# A nanobody on the helical face of a rubrerythrin domain

The nanobody covered a largely helical surface, rich in glutamates and dotted with tyrosines and basic residues, on a rubrerythrin diiron-binding domain-containing protein from Candidatus Wirthbacteria. Every structure and outcome here came from computer prediction, with no binding measured.

Target sequence: MTDALHTAIENAIDAEIRIRDFYLSAVGKVESDLSRDVLKFLAAQEMRHIADIQDFHKSIDGALIQFNLDERIAVVTRDKAREFFGQHRKDFEATVDASPHDVEIYRLALAMEKNGYTFYHTQAQAAVDERARRLFSFLEAEEIEHYELIENISAFFLDPVGWNTKEEKWFFEG

Starting nanobody: DVQLVESGGGLVQPGGSLRLSCAASESDFFLMRSAWYRQGPGEQRELVAVIIFDRRLRYADSVKGRFTISRDNAKNMVYLLMSNLRPEDTAVYYCNRNRGSPWGQGTQVTVSS

Structure prediction before any mutation:
Amino acid sequence: MTDALHTAIENAIDAEIRIRDFYLSAVGKVESDLSRDVLKFLAAQEMRHIADIQDFHKSIDGALIQFNLDERIAVVTRDKAREFFGQHRKDFEATVDASPHDVEIYRLALAMEKNGYTFYHTQAQAAVDERARRLFSFLEAEEIEHYELIENISAFFLDPVGWNTKEEKWFFEG
Amino acid sequence: DVQLVESGGGLVQPGGSLRLSCAASESDFFLMRSAWYRQGPGEQRELVAVIIFDRRLRYADSVKGRFTISRDNAKNMVYLLMSNLRPEDTAVYYCNRNRGSPWGQGTQVTVSS
């Protein structure tokens, strides 16, 4: 394993931890119960990514022989988000008041996800190791899904009535 | 604050075409998301078309197959090519990346026989 790859993996883990911790700390700062559930969901996605990156690191050092990259990159945020929306559909439909305080927290989240996308895009383009390229490309795609999800959620909290009556809520269906 | 400038609107007959253009005062404003919205008389502003990270294109059902969003990275411009225009496409059209950013003046599109 090259020094460049080792550094990229450490930076990836640090970045994922920082955004996970942002989501967890924000749970106590939002005013909406639905926002709390969204932030916990986002933190769970970051926790999964942290584990995937850590396990990949161990696998290239021979410390985790049963790591299967194909199985890990098959678990995608978009599928988990569809399940989340399904479980909370009535809560979304019942909400009529905007939560502008919570919207600002999601604006900060968007900036963090943009930085994550840029990082993984750069790492995927620079990767020499094919398995590392596949992992970073997957994480790049996941940051796009996170950004798209948060953008949709921010639109909801800005105007829940408009969101429920316009095509924006179906953005992730297809 | 970012400044958004829409242009290319006008009066056109049904079945006609127009190309709308958009510039932002910040060169990376559209990096993550570029979108066109419209607001008809007495209506709420609605999403028409979006590009996400140069990877995913989506359109409102009412314009699918007739409108095309595109971006020219060399010119830092976002476009909406509108074809087969209908009277119900009459609206002020706005570019943005999301609903939470400041809006420009928009560009009026009027489709009438």

Numbering runs sequentially along each chain rather than following an antibody scheme. Each candidate was built from and compared with the current lead, initially the starting nanobody. All mutations were in the nanobody.

## The CDR3 loop

The first candidate was R97E/G100F. R97 had no steady contact, and G100 only grazed target R107 and L158. Predicted affinity increased, making this the current lead. E97 formed a salt bridge with target K114, while F100 lay against target V103, Y106, R107, L110 and S154. Both charge pairing and burial of an aromatic ring plausibly helped, though their shares could not be separated.

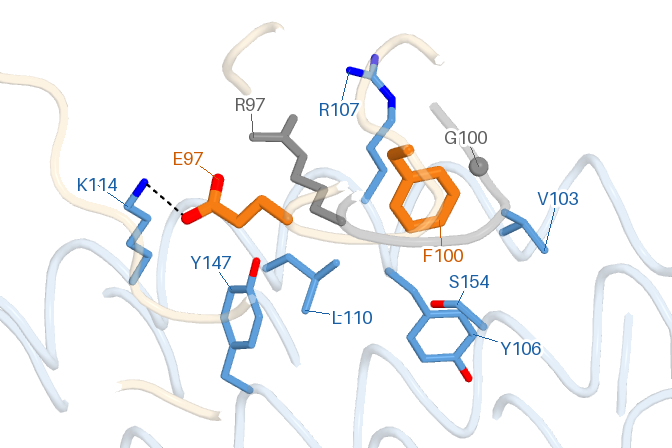
R97E/G100F beside target V103, Y106, R107, L110, K114, Y147 and S154, with old side chains gray, new ones orange and target residues blue. The close-ups each come from a single predicted structure, whose polar contacts are dashed; the discussion ignores those that don't recur across predictions.

## The far end of CDR2

Y59M replaced a tyrosine that brushed target W170. The candidate was predicted to bind better and became the current lead. M59 made no steady contact, so the benefit may have been indirect: the nanobody's R33 now packed against target E148, and its R58 no longer sat near the similarly charged target R78.

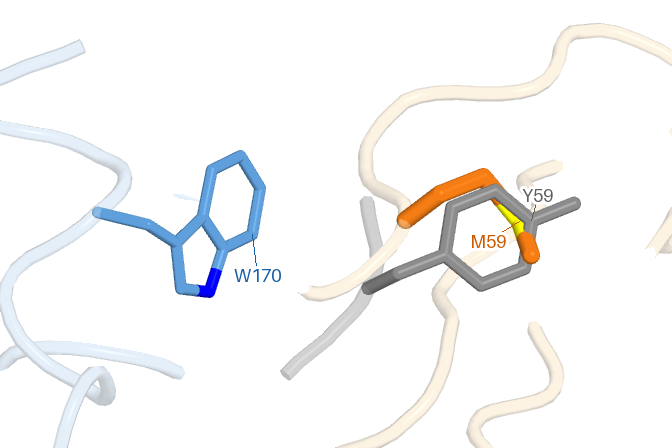
Y59M with target W170.

L57K put a positive charge where leucine had lightly touched target I144 and E148. Predicted affinity probably decreased, and the lead was retained. K57 found no lasting partner despite the nearby acid, and both indirect changes seen with Y59M were reversed, which may explain the result.

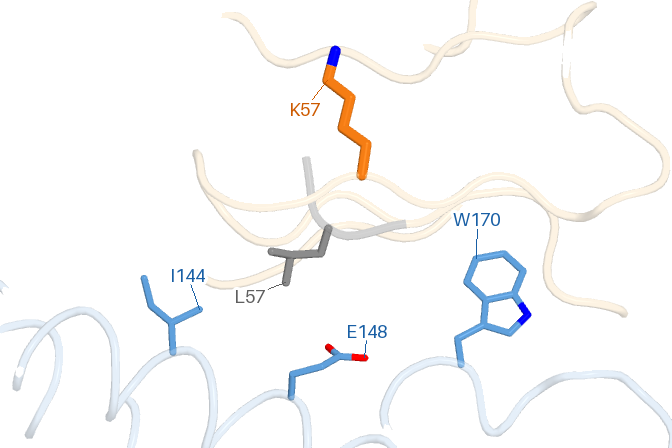
L57K with target I144, E148 and W170.

## CDR1 and the central helices

R33P/L57T changed that leucine again, along with a CDR1 arginine that packed against target Y147 and formed salt bridges with E148 and E151. The pair was predicted to bind worse and was dropped. P33 kept only Y147, T57 had no steady contact, and the nanobody's M32 lost its packing on target K114, Y117 and Y147. Nanobody R56 and R58 took up salt bridges with E148, apparently without making up the loss.

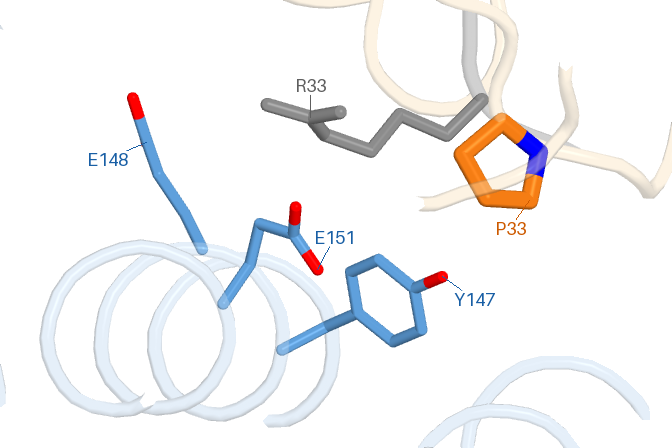
R33P with target Y147, E148 and E151.

F30Y added a hydroxyl to a CDR1 ring that rested on target Y117, at a position whose backbone hydrogen-bonded to target K114. Predicted affinity fell, so F30 stayed. Y30 still met Y117 but lost the hydrogen bond, perhaps because accommodating the hydroxyl nudged the loop.

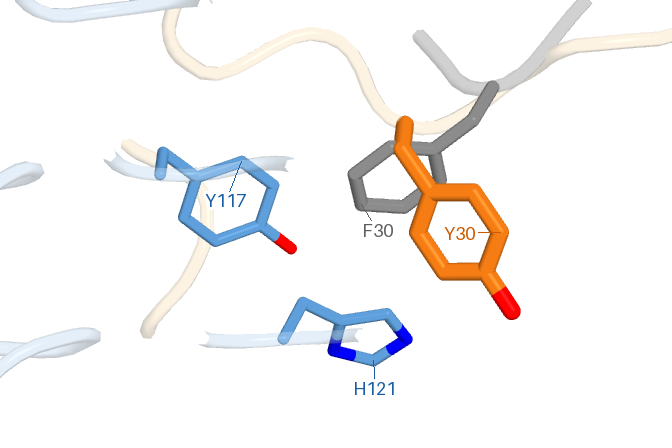
F30Y with target Y117 and H121, the old binder overlaid on the new pose.

## CDR2 and CDR3 along the acidic stretch

R58K/R99K exchanged two arginines for lysines. R58 had paired with target E167 and packed on W170. R99 had formed salt bridges with target E151 and E168, made a backbone hydrogen bond to E151, and lain against A155 and L158. Predicted affinity was essentially unchanged, and the lead stood. K58 kept W170, while K99 kept the E168 bridge, the backbone bond and most of the packing. Preserving charge and a long side chain seemed sufficient, despite the lost bridges to E167 and E151.

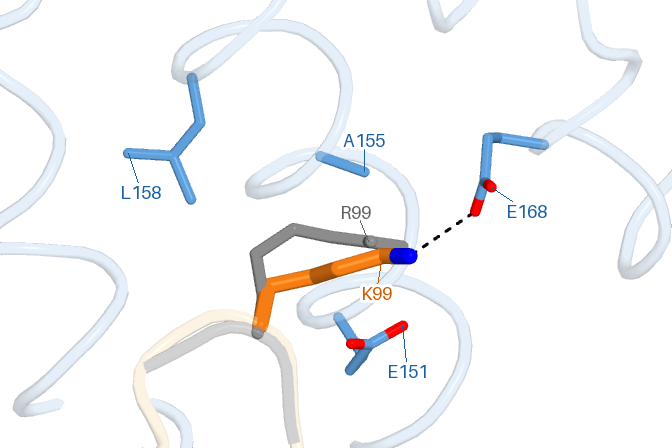
R99K with target E151, A155, L158 and E168.

N98M replaced a CDR3 asparagine that hydrogen-bonded to target Y147 and packed against L110 and E151. This candidate was predicted to bind far worse and was discarded. M98 touched only L110, and the nanobody's F100 lost its own contact there. The site likely needed a compact polar group, and the longer methionine may also have crowded its neighbor.

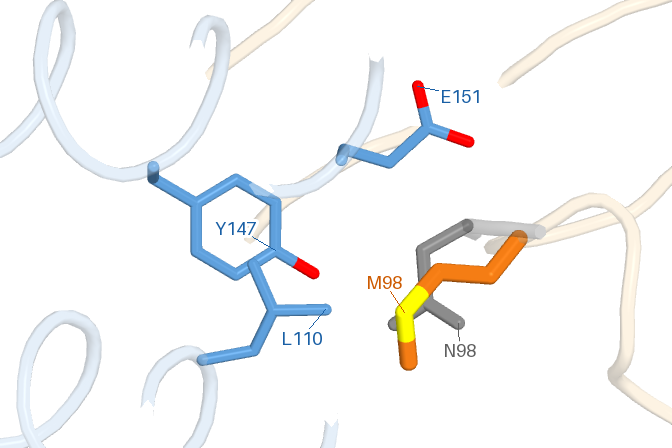
N98M with target L110, Y147 and E151.

In I52R/R55D, both mutations fell in CDR2, where I52 had packed against target I144 and E148 and R55 had scarcely reached I144. Predicted affinity decreased, and neither was kept. R52 gained a salt bridge with target E145 but gave up the packing and approached the positive target R78; D55 had no steady partner. Lost packing and repulsion may have outweighed the new bridge.

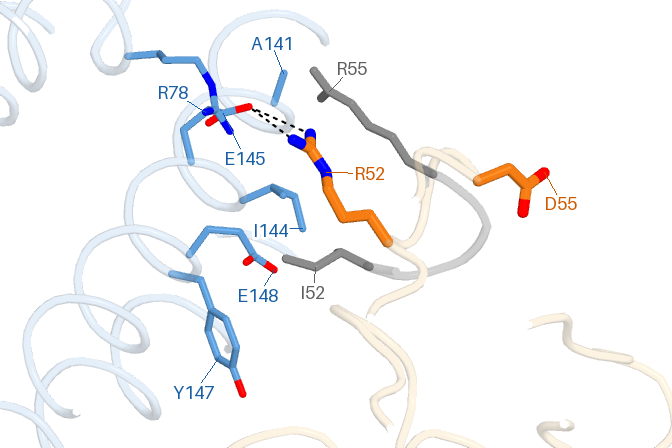
I52R/R55D with target R78, A141, I144, E145, Y147 and E148.

## The loops around target Y117, Y147 and E151

R33I placed a branched hydrocarbon where arginine had engaged target Y147, E148 and E151. The model predicted worse binding, leaving the lead in place. I33 packed against target Y117 and Y147, and the pose shifted, giving the nanobody's framework new contacts with target D159 and K166. These apparently could not replace the two salt bridges.

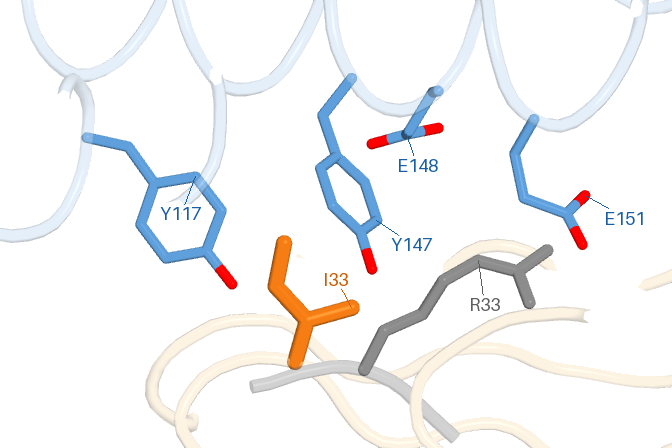
R33I with target Y117, Y147, E148 and E151.

F53H altered a CDR2 ring that made only glancing contact with target Y117. Predicted affinity rose, and this became the current lead. H53 hydrogen-bonded to Y117 and packed against both it and I144. Elsewhere, nanobody L31 met target K114, and E97 gained a hydrogen bond to target Y147. Histidine probably suited this spot by offering a flat ring with polar nitrogens.

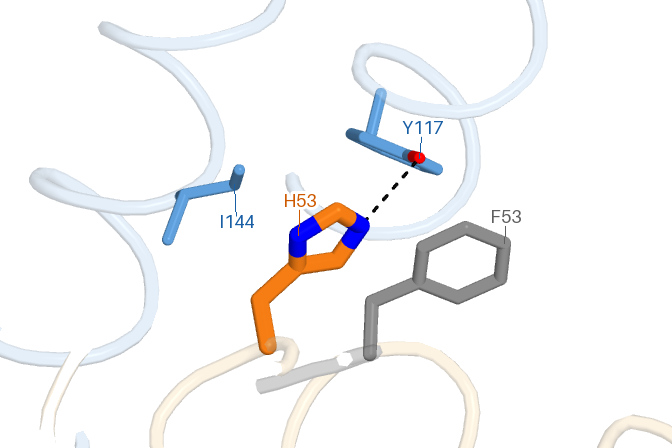
F53H with target Y117 and I144.

R99F removed the arginine that bridged target E151 and E168 and lay along S154, A155 and L158. It was predicted to bind worse and was set aside. F99 retained much of the packing but lost both salt bridges and the backbone hydrogen bond. Since lysine had been tolerated, positive charge appeared to matter here.

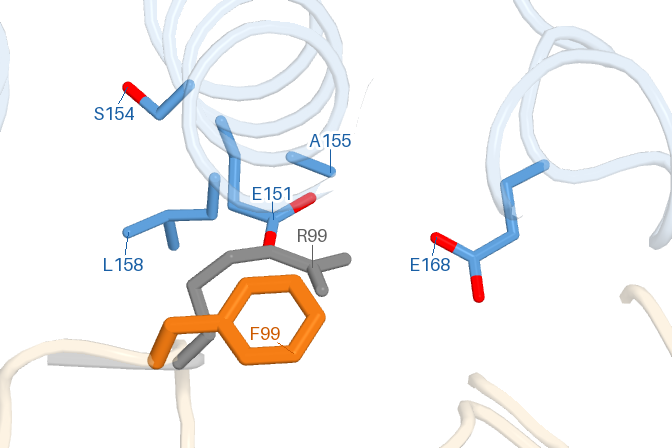
R99F with target E151, S154, A155, L158 and E168.

R33H offered a polar ring in place of the arginine paired with target E148 and E151. Predicted affinity dropped, so R33 remained. H33 touched only target Y147, and the nanobody's E97 lost its hydrogen bond to that tyrosine. Shorter and mostly uncharged, histidine was presumably a poor partner for the two acids.

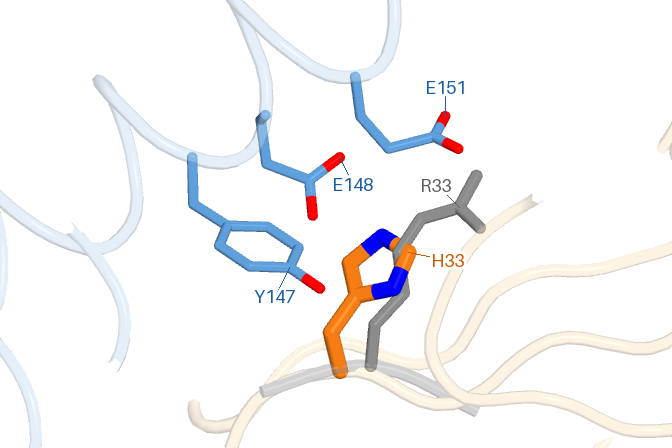
R33H with target Y147, E148 and E151.

E97R restored the starting residue, removing a glutamate that paired with target K114 and hydrogen-bonded to Y147. Predicted affinity decreased sharply, and E97 was retained. R97 paired with target E151 instead, the pose shifted, and nanobody R33 lost its bridge to target E148. This single mutation suggested that the acid at 97 helped hold the surrounding interface in register.

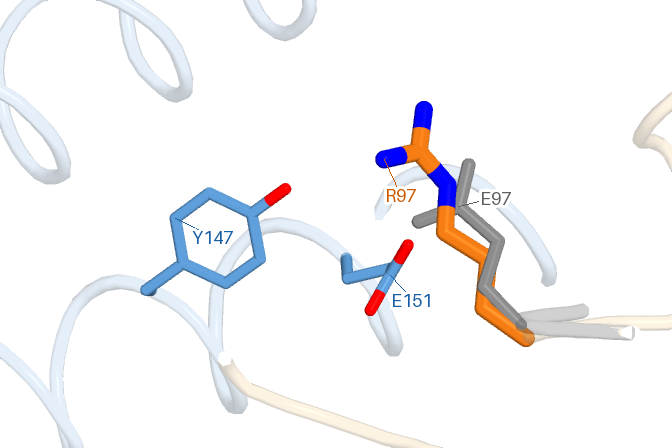
E97R with target Y147 and E151, the old binder overlaid on the new pose.

R33P/F100I changed the arginine bridging target E148 and E151, together with the ring resting on target V103, R107, L110 and S154. The candidate was predicted to bind far worse and was not kept. I100 preserved those contacts and added target L158 and a backbone hydrogen bond to R107. P33 touched target K114 and Y147 but made no salt bridges. The earlier mutations at 33 made proline the likelier cause, although F100I was never tested alone.

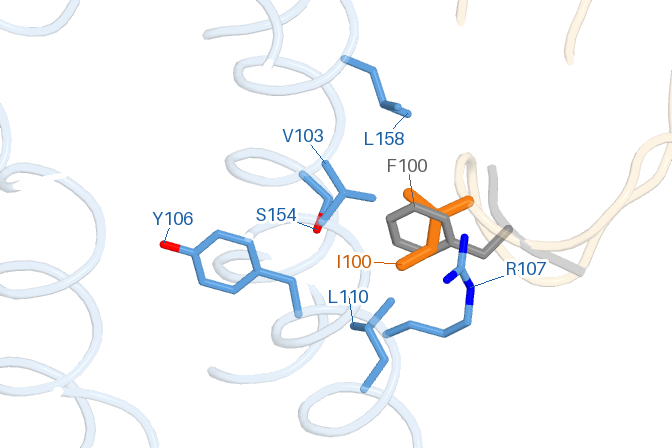
F100I with target V103, Y106, R107, L110, S154 and L158.

L31I/R55D changed a CDR1 leucine lying against target K114 and Y117, plus an arginine with no steady contact. Predicted affinity held about level, and the lead was unchanged. I31 kept only Y117, while D55 remained unpaired. Both positions seemed tolerant, hinting that I52R had driven the earlier loss with I52R/R55D.

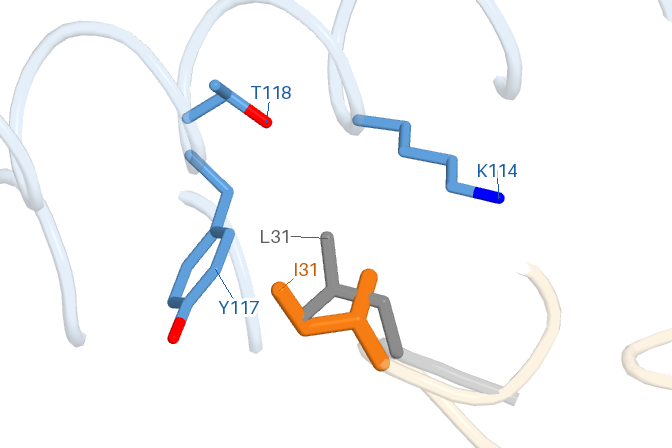
L31I with target K114, Y117 and T118.

## The assembled interface

The best design carried F53H/Y59M/R97E/G100F. It was predicted to bind far better than the starting nanobody, with a confidently modelled interface.

Its sequence: DVQLVESGGGLVQPGGSLRLSCAASESDFFLMRSAWYRQGPGEQRELVAVIIHDRRLRMADSVKGRFTISRDNAKNMVYLLMSNLRPEDTAVYYCNENRFSPWGQGTQVTVSS

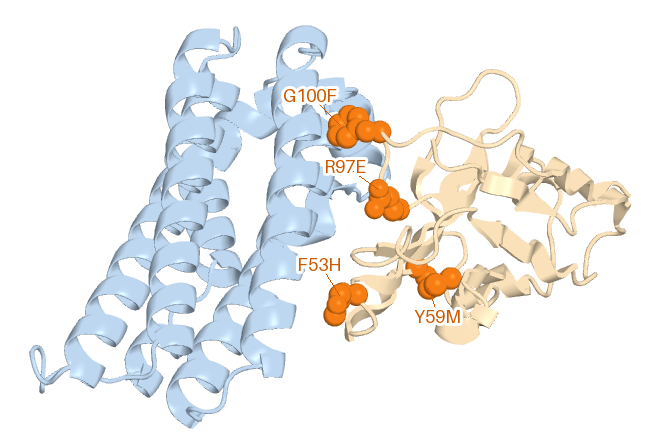
The whole final complex, with the target pale blue, the nanobody pale orange and side chains differing from the start as orange spheres.

The predictions favored matching this target's charges locally: arginine at nanobody position 33 for target E148 and E151, a long positive side chain at 99 for target E168, and glutamate at 97 for target K114. The target's tyrosines favored polar partners, with nanobody N98 and E97 bonding to Y147 and H53 to Y117. Hydrophobic side chains fitted at nanobody 100, against the target's V103 and L110 patch, and at 52, near target E148 and W170. Methionine was preferred to tyrosine at 59, probably indirectly.

The predictions argued against removing the charge at 33 or 99, reversing it at 97, or putting methionine at 98 or tyrosine at 30. With less certainty, they also disfavored adding positive charge at 52 or 57, where candidates ended up with an arginine close to the target's R78.